Target, a VRR-NUC domain-containing protein from the Parcubacteria group: MELFFAKCEKRNFKKIPRTYSVKPLVKAGNFCIFPELAILEYFKKKGYRGLWVDAFHKKYWTNCDKKCSFDELESDCQKIVRGVEELNNGKISGCRDLIIWKGNKIKFVESKGKPCHDKIRKSQLDFKNGLMSAKFKEKDFTIIEWDFLKGNLGK

Starting design, a 77-residue minibinder: MKEKYDLDFILEFKYNGKIILYFKSVSLPSKSEADKAIKKVKKFAKKELKKRYGDDYDISVEKFDDGSVIFTGKKIN

The two are predicted to dock like this:
């Protein structure tokens, strides 16, 4: 039994969902967190706000503490999600891993980890194409490639 | 270890229009060892980026209060 985040509240789970059982974790101090959240924290250090989006379950992460429903989001975050849905035929499907923003500037980030061999899905291509037809540009969509820094450091 | 310094290293740089991140976390027994590790990562990053990507990079370092250290690679010609 394991939690989504080592830093977050420990819980007894009957079974880890398959998507989490194969997903690598990034160590952050004494905790392990999902790479998408590590990347989100990286963007926060660059002055952005953001969300990790689970488009299938319509769940969102603003930090590593817990997964939120739409109604649990702050109103500013709700407005971002609704604005994206309006440009994507009323739905969040195909959304990239992260929605980040600074002021009125919104960007979409997809993480691609070398250990995971991730591929871009058709729904994600449709999402990008739809939003670019409305008002977004190619530069508003970023792929973050990540891996572990190998080396004999601090062992 | 009685006391330790937990560091979360992030190496960031751009290559072919993409942002690339490398992650590493370490626990070190002292501030002196932490400072040494930061210097080692800086040298390692410059060498590894040249090896993998063929370019020379200047590496700048920014430390954060939460134990994160961001190494930023900027390509030089």
């Amino acid at each position: 039994m394991e939690l989504f985040f080592a830093k977050c509240e420990k819980r007894n789970f009957k079974k880890i969902p398959r998507t989490y059982s194969v997903k690598p974790l990034v160590k952050a101090g004494n905790f392990c967190i999902f790479p998408e959240l590590a990347i989100l924290e990286y963007f926060k250090k660059k002055g952005y706000r953001g969300l990790w989006v689970d488009a299938f379950h319509k769940k969102y992460w603003t930090n590593c503490d817990k997964k939120c429903s739409f109604d649990e989001l702050e109103s500013d975050c709700q407005k971002i999600v609704r604005g994206v849905e309006e440009l994507n035929n009323g739905k969040i499907s195909g959304c990239r891993d992260l929605i980040i923003w600074k002021g009125n500037k919104i960007k979409f980030v997809e993480s691609k980890g070398k250990p995971c061999h991730d591929k871009i899905r058709k729904s994600q291509l449709d999402f990008k194409n739809g939003l670019m037809s409305a008002k977004f540009k190619e530069k508003d969509f970023t792929i973050i490639e990540w891996d572990f820094l190998k080396g004999n450091l601090g062992k | 270890m009685k006391e330790k310094y937990d560091l979360d290293f992030i190496l960031e740089f751009k290559y072919n229009g993409k942002i690339i991140l490398y992650f590493k976390s370490v626990s070190l027994p002292s501030k002196s060892e932490a400072d040494k590790a930061i210097k080692k990562v800086k040298k390692f990053a410059k060498k590894e980026l040249k090896k993998r990507y063929g370019d020379d990079y200047d590496i700048s370092v920014e430390k954060f209060d939460d134990g994160s250290v961001i190494f930023t690679g900027k390509k030089i010609n």

The binder's second strand pairs with the target's backbone at Glu145, Asp147 and Leu149. Beside that pairing, a target helix presents Ala38, Ile39, Tyr42, Lys45 and Lys46, while the target's tail, around Leu149 and Leu153, lies against the binder's helix. All structures and binding changes here are computed, and none has been checked by measurement. The baseline is the best design so far, and each variant is built on it.

## Variant 1

Once Y22H/F23W/F44W is in the sequence, predicted affinity is lower. No reliable pose emerges. In the baseline, binder Phe23 sits among target Val26, Ala38, Ile39 and Trp146, while binder Tyr22 and Phe44 both touch target Leu149. Tryptophan may be too bulky, but the three edits cannot be separated.

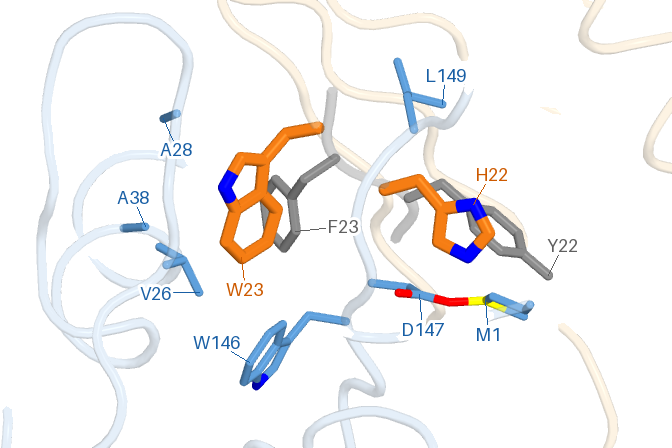
F23W and Y22H near target Val26, Ala38, Trp146 and Leu149, with old side chains gray, new ones orange and target residues blue. Throughout, dashed lines are the polar contacts of just the one model drawn; only those that persist from model to model count as bonds in the text.

## Variant 2

K24R/K40F/R52E has a neutral influence on predicted binding. Binder Arg24 keeps lysine's contacts and adds a hydrogen bond to the target's Leu149 backbone. Binder Phe40 rests on target Leu153 just as lysine did. R52E removes a like-charge approach to target Lys114, yet the set brings no net gain and is dropped.

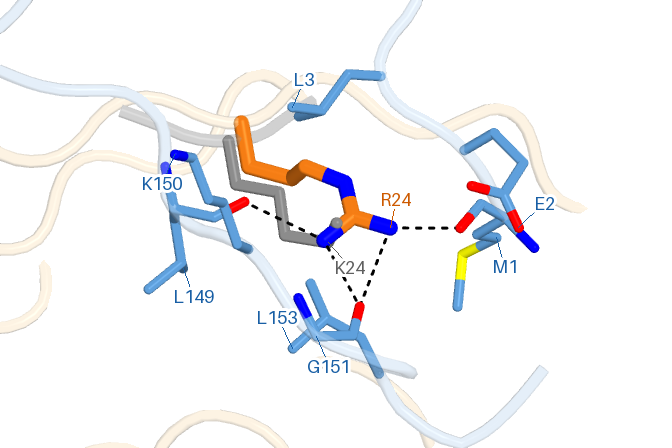
K24R beside target Leu149, Gly151 and Leu153.

## Variant 3

The predicted verdict on D6N/D8N is an improved binder. On the binder's first strand, Asp6 only grazed the target, whereas Asn6 lies against target Gly29 and hydrogen-bonds to target Asn30. Binder Asn8 retains aspartate's contacts with target Ala28 and Gly29. Neutral amides may be easier to tuck against this loop than carboxylates. Both edits enter the baseline.

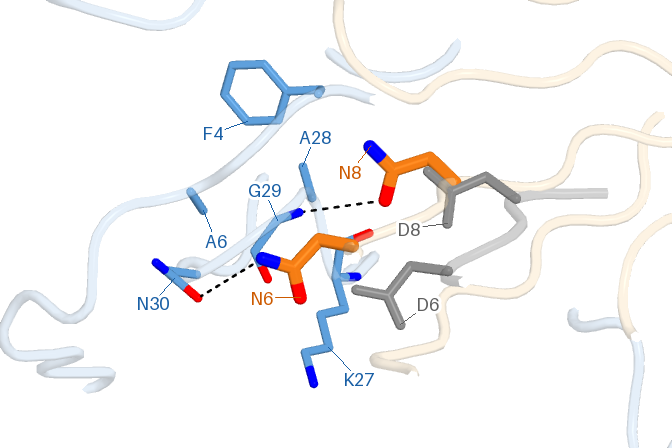
D6N and D8N beside target Ala28, Gly29 and Asn30.

## Variant 4

Y22R/K24V/K51Y brings a steep predicted decline from the baseline. The complex cannot be modelled with confidence. Binder Tyr22 had covered target Asp147 and Leu149, and binder Lys24 had bonded to the target's Gly151 backbone. Binder Lys51 had no stable contact, so the two strand edits are the likelier culprits.

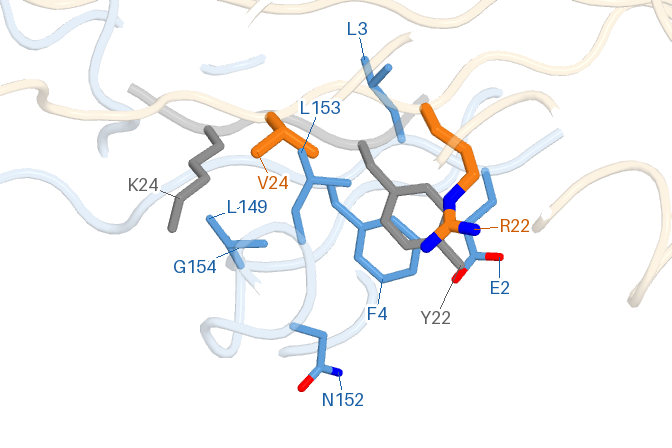
Y22R and K24V with target Leu149 and Leu153.

## Variant 5

For I19V/L21Y/F64L, predicted affinity falls sharply. No dependable pose remains. Binder Leu21 had nestled among target Ile39, Tyr42 and Ile144, a space that tyrosine could plausibly overfill. The other edits shrink binder side chains that met target Ile144 and Lys45, and may also contribute.

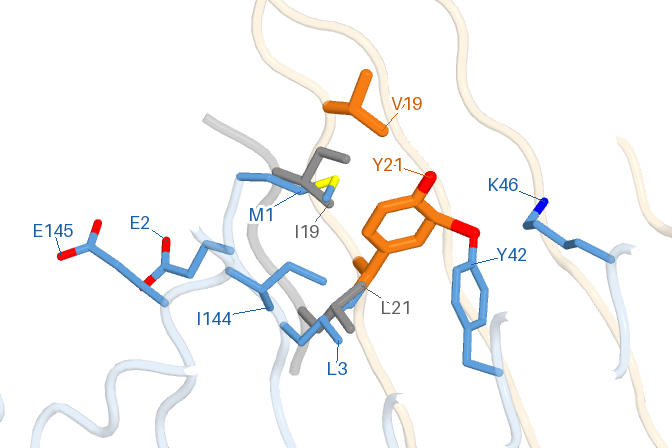
L21Y and I19V near target Tyr42, Ile144 and Glu145.

## Variant 6

Engineered into the baseline, I19W/K63Q preserves predicted binding. Binder Ile19's side chain touched only target Ile144. Tryptophan also reaches target Tyr42, Phe43 and Thr142, and hydrogen-bonds to that tyrosine, while binder position 63 stays off the interface. There is evidently room at 19, but the extra contact brings no clear benefit, and the baseline stands.

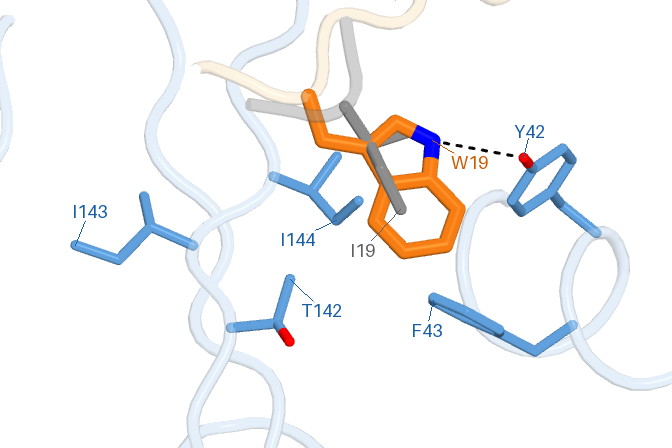
I19W among target Tyr42, Phe43, Thr142 and Ile144.

## Variant 7

With K4L/L21I/I70L in place, affinity is predicted to be much lower. The pose becomes uncertain. Binder Leu21 and Ile70 both leaned on target Tyr42, whereas binder Lys4 had no lasting contact. Swapping leucine and isoleucine preserves size but moves the branch point, which suggests that shape matters around this tyrosine.

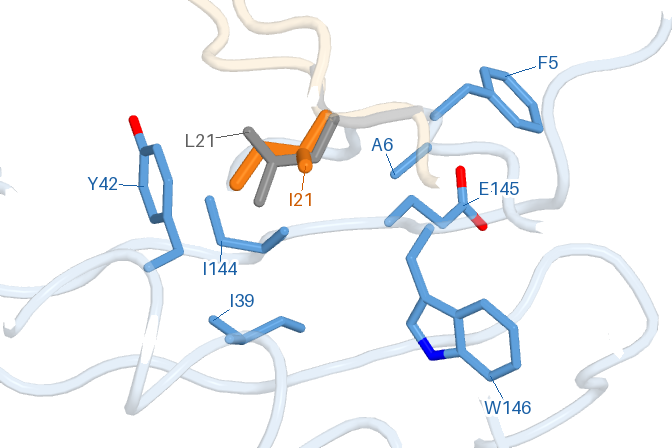
L21I with target Ile39, Tyr42 and Ile144.

## Variant 8

L7F/Y22V is predicted neither to favor nor to disfavor binding. Binder position 7 stays out of contact. Binder Val22 gives up tyrosine's contact with target Asp147, keeps target Leu149, and reaches target Lys7 and Leu153. The pose shifts, costing binder Leu21 its backbone bond to target Asp147. An aromatic ring thus seems optional at 22. Neither edit is kept.

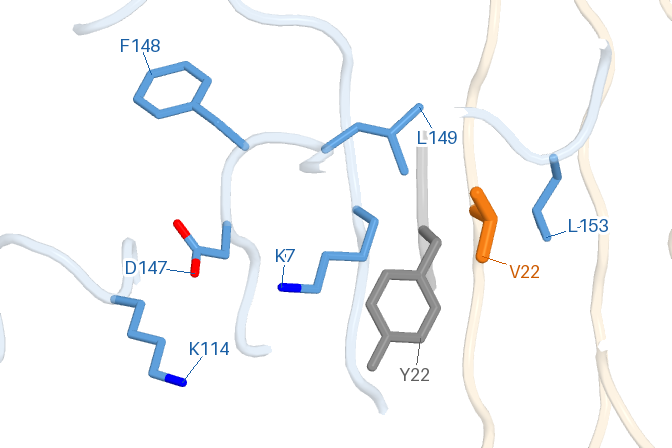
Y22V near target Lys7, Leu149 and Leu153.

## Variant 9

I19L/K24G/V41L comes out as a much improved binder in the prediction. Binder Leu19 adds target Tyr42 to the existing Ile144 contact. On the binder's helix, Leu41 settles onto target Leu153, which valine only brushed. Binder Gly24 loses lysine's bond to target Gly151, so that bond appears dispensable.

The pose also shifts: binder Ser68 gains a hydrogen bond to target Lys45, while binder Asn6 and Asn8 loosen their hold on target Gly29. Better hydrophobic packing is a plausible explanation, though no single edit can take the credit. All three are carried forward.

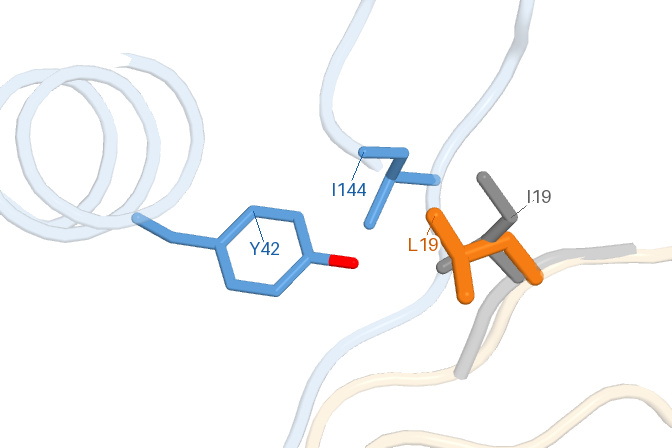
I19L beside target Tyr42 and Ile144.

## Variant 10

E3K/L19K/D55E gives a predicted improvement over the baseline. Binder Lys19 trades leucine's packing on target Tyr42 for a hydrogen bond, while still lying along target Ile144. That suits a side chain with a long hydrocarbon stem and a polar tip. Binder positions 3 and 55 make no steady contact.

The target's N-terminal segment also engages: its Phe4 meets binder Phe9 and Val26, and its Phe5 backbone pairs with binder Ser25. Which change matters most is unclear. This becomes the baseline.

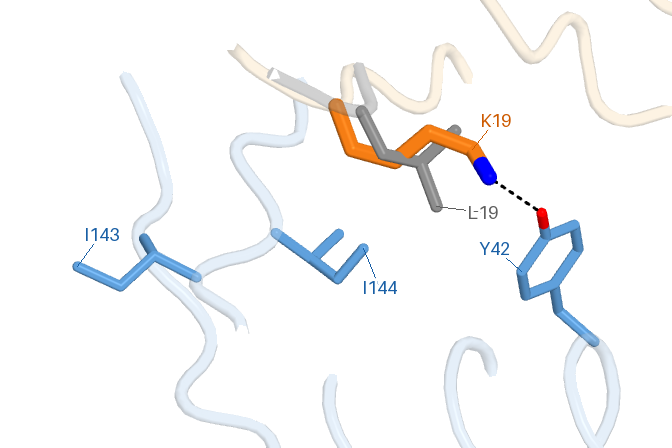
L19K beside target Tyr42 and Ile144.

## Variant 11

For L21I/Y22P/S25E, modelled affinity drops steeply. No trustworthy pose is found. Proline has no amide hydrogen and fits poorly within a strand, so at binder position 22 it probably disrupts the pairing. The variant also repeats L21I and replaces the small binder Ser25 that lay against target Ala6.

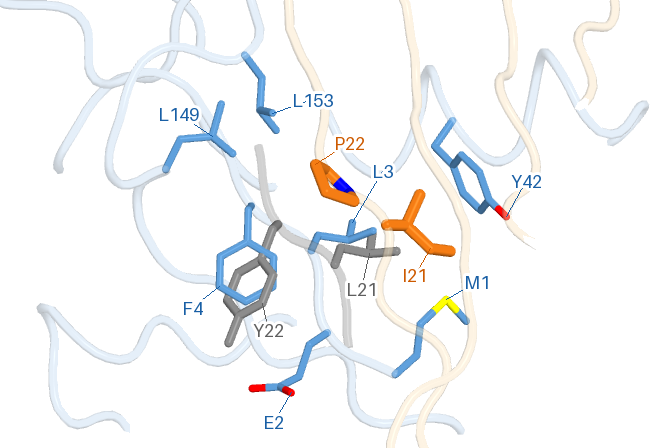
L21I and Y22P with target Phe4, Tyr42 and Leu149.

## Variant 12

Introducing N8Q/F64E/I70E greatly loosens predicted binding. The binder has no confident placement. Its Asn8 was only a marginal contact, but its Phe64 and Ile70 packed against target Lys45, and Ile70 against target Tyr42 too. Glutamates might seem good partners for lysine, but these positions probably serve to cover its hydrocarbon stem and the neighboring ring.

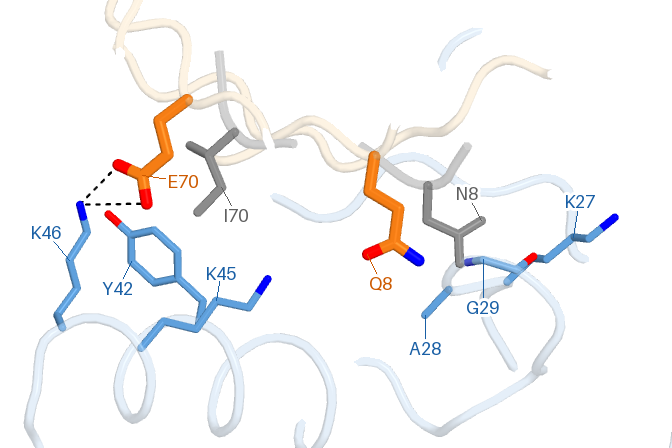
I70E and N8Q with target Ala28, Gly29, Tyr42 and Lys45.

## Variant 13

Once N6Q/F44P is made, expected affinity is lower. Binder position 6 barely reaches the target with either residue. Binder Phe44 had packed on target Phe4 and Leu149, whereas proline meets target Leu153 and Gly154, and the target's N-terminal pairing slips by one residue. Losing the ring and straining the binder's helix could both contribute.

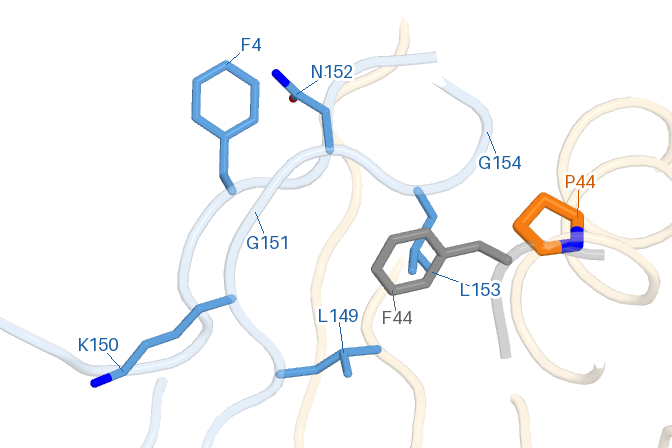
F44P near target Phe4, Leu149, Leu153 and Gly154.

## Variant 14

L21V/Y53A/I70H strongly disfavors binding in the model. The binder adopts a different pose, with its Val21 pairing with target Glu2 and Phe4 instead of Glu145 and Asp147. Binder His70 keeps target Lys45 but loses Tyr42, and binder position 53 touches nothing consistently. Weaker packing around target Tyr42 may be what lets the original arrangement go.

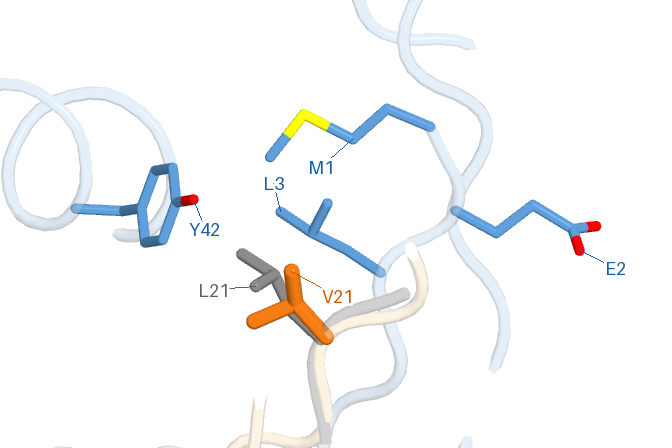
L21V, with the old binder laid onto the new pose, near target Glu2, Leu3 and Tyr42.

## Variant 15

The predicted verdict on K19I/S27E/L28I is an equivalent binder. Binder Ile19 loses the hydrogen bond to target Tyr42 but keeps the backbone bond to target Glu145. Binder Glu27 pairs with the target's Phe4 backbone as binder Ser25 releases target Phe5, and binder Ile28 makes no stable contact. The changes may offset one another, or Lys19's bond may matter little. The baseline stays.

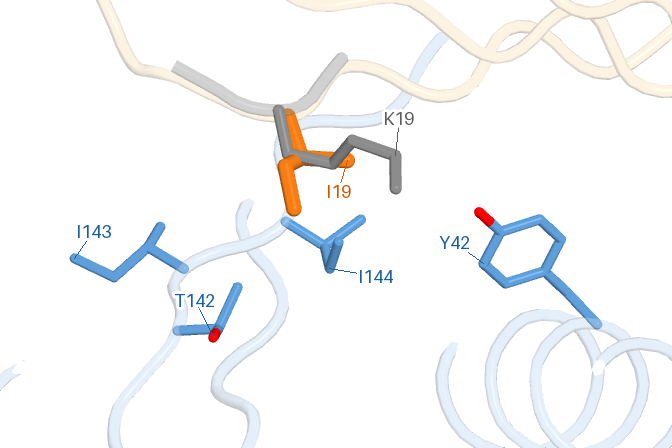
K19I beside target Tyr42 and Ile144.

## Variant 16

N6S/I10S/F23M shows a large predicted decline from the baseline. Binder Met23 keeps only target Ala38, losing phenylalanine's packing on target Val26 and Trp146 and its backbone bonds to target Asp147 and Leu149. Binder Ser10 scarcely reaches target Tyr42, which isoleucine covered. Binder Ser6 does touch target Gly29, but the pose shifts and the strand pairing frays, probably because two hydrophobic supports are weakened together.

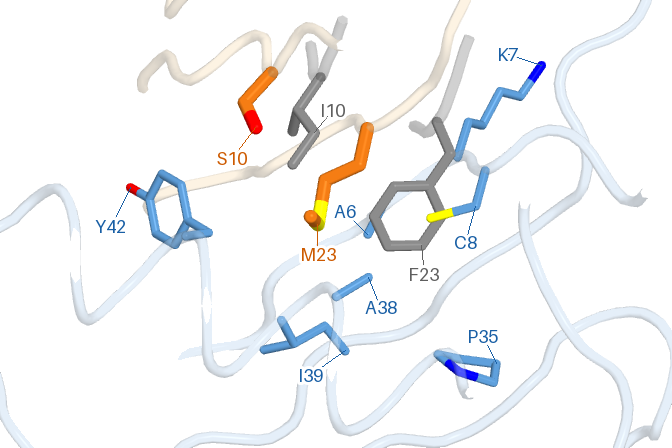
F23M and I10S near target Ala38, Ile39 and Tyr42.

## What the target wants

The best design is variant 10, which carries E3K/D6N/D8N/I19K/K24G/V41L/D55E. It has a confidently modelled interface and is predicted to bind far better than the start.

Its sequence: MKKKYNLNFILEFKYNGKKILYFGSVSLPSKSEADKAIKKLKKFAKKELKKRYGEDYDISVEKFDDGSVIFTGKKIN

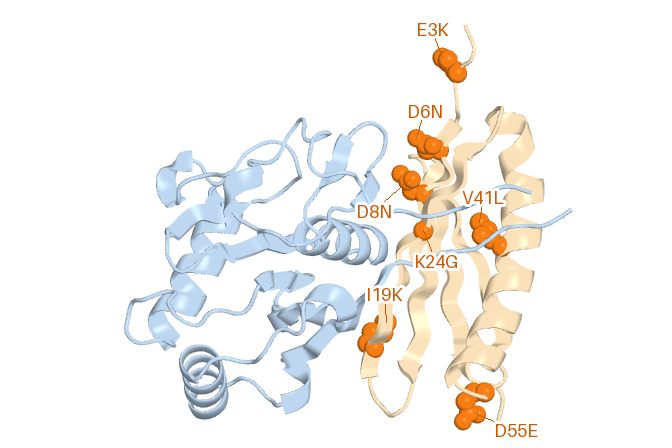
The whole final complex, with the target pale blue, the binder pale orange and side chains that differ from the start as orange spheres.

The predictions favor a binder strand that pairs with target Glu145, Asp147 and Leu149 through positions 19, 21 and 23. They favor Leu21 against target Ile39, Tyr42 and Ile144, and Phe23 against target Val26, Ala38 and Trp146. Every variant replacing either residue fares worse, though always with other edits present.

Around the target helix, the favored design uses hydrophobic Ile10, Phe64 and Ile70 to cover target Tyr42 and the stem of Lys45. Binder Glu12 and Asp66 form salt bridges with target Lys46 and Lys45, and binder Lys18 with target Glu145, although none of the three is varied. On the binder's helix, Leu41 and Phe44 provide a hydrophobic surface for target Phe4, Leu149 and Leu153.

Binder position 19 is permissive, accommodating isoleucine, leucine, lysine or tryptophan. Position 22 accepts tyrosine or valine, and 24 can be glycine. The predictions argue against proline in the pairing strand or helix, polar replacements at 10, 64 and 70, and even conservative reshaping of Leu21.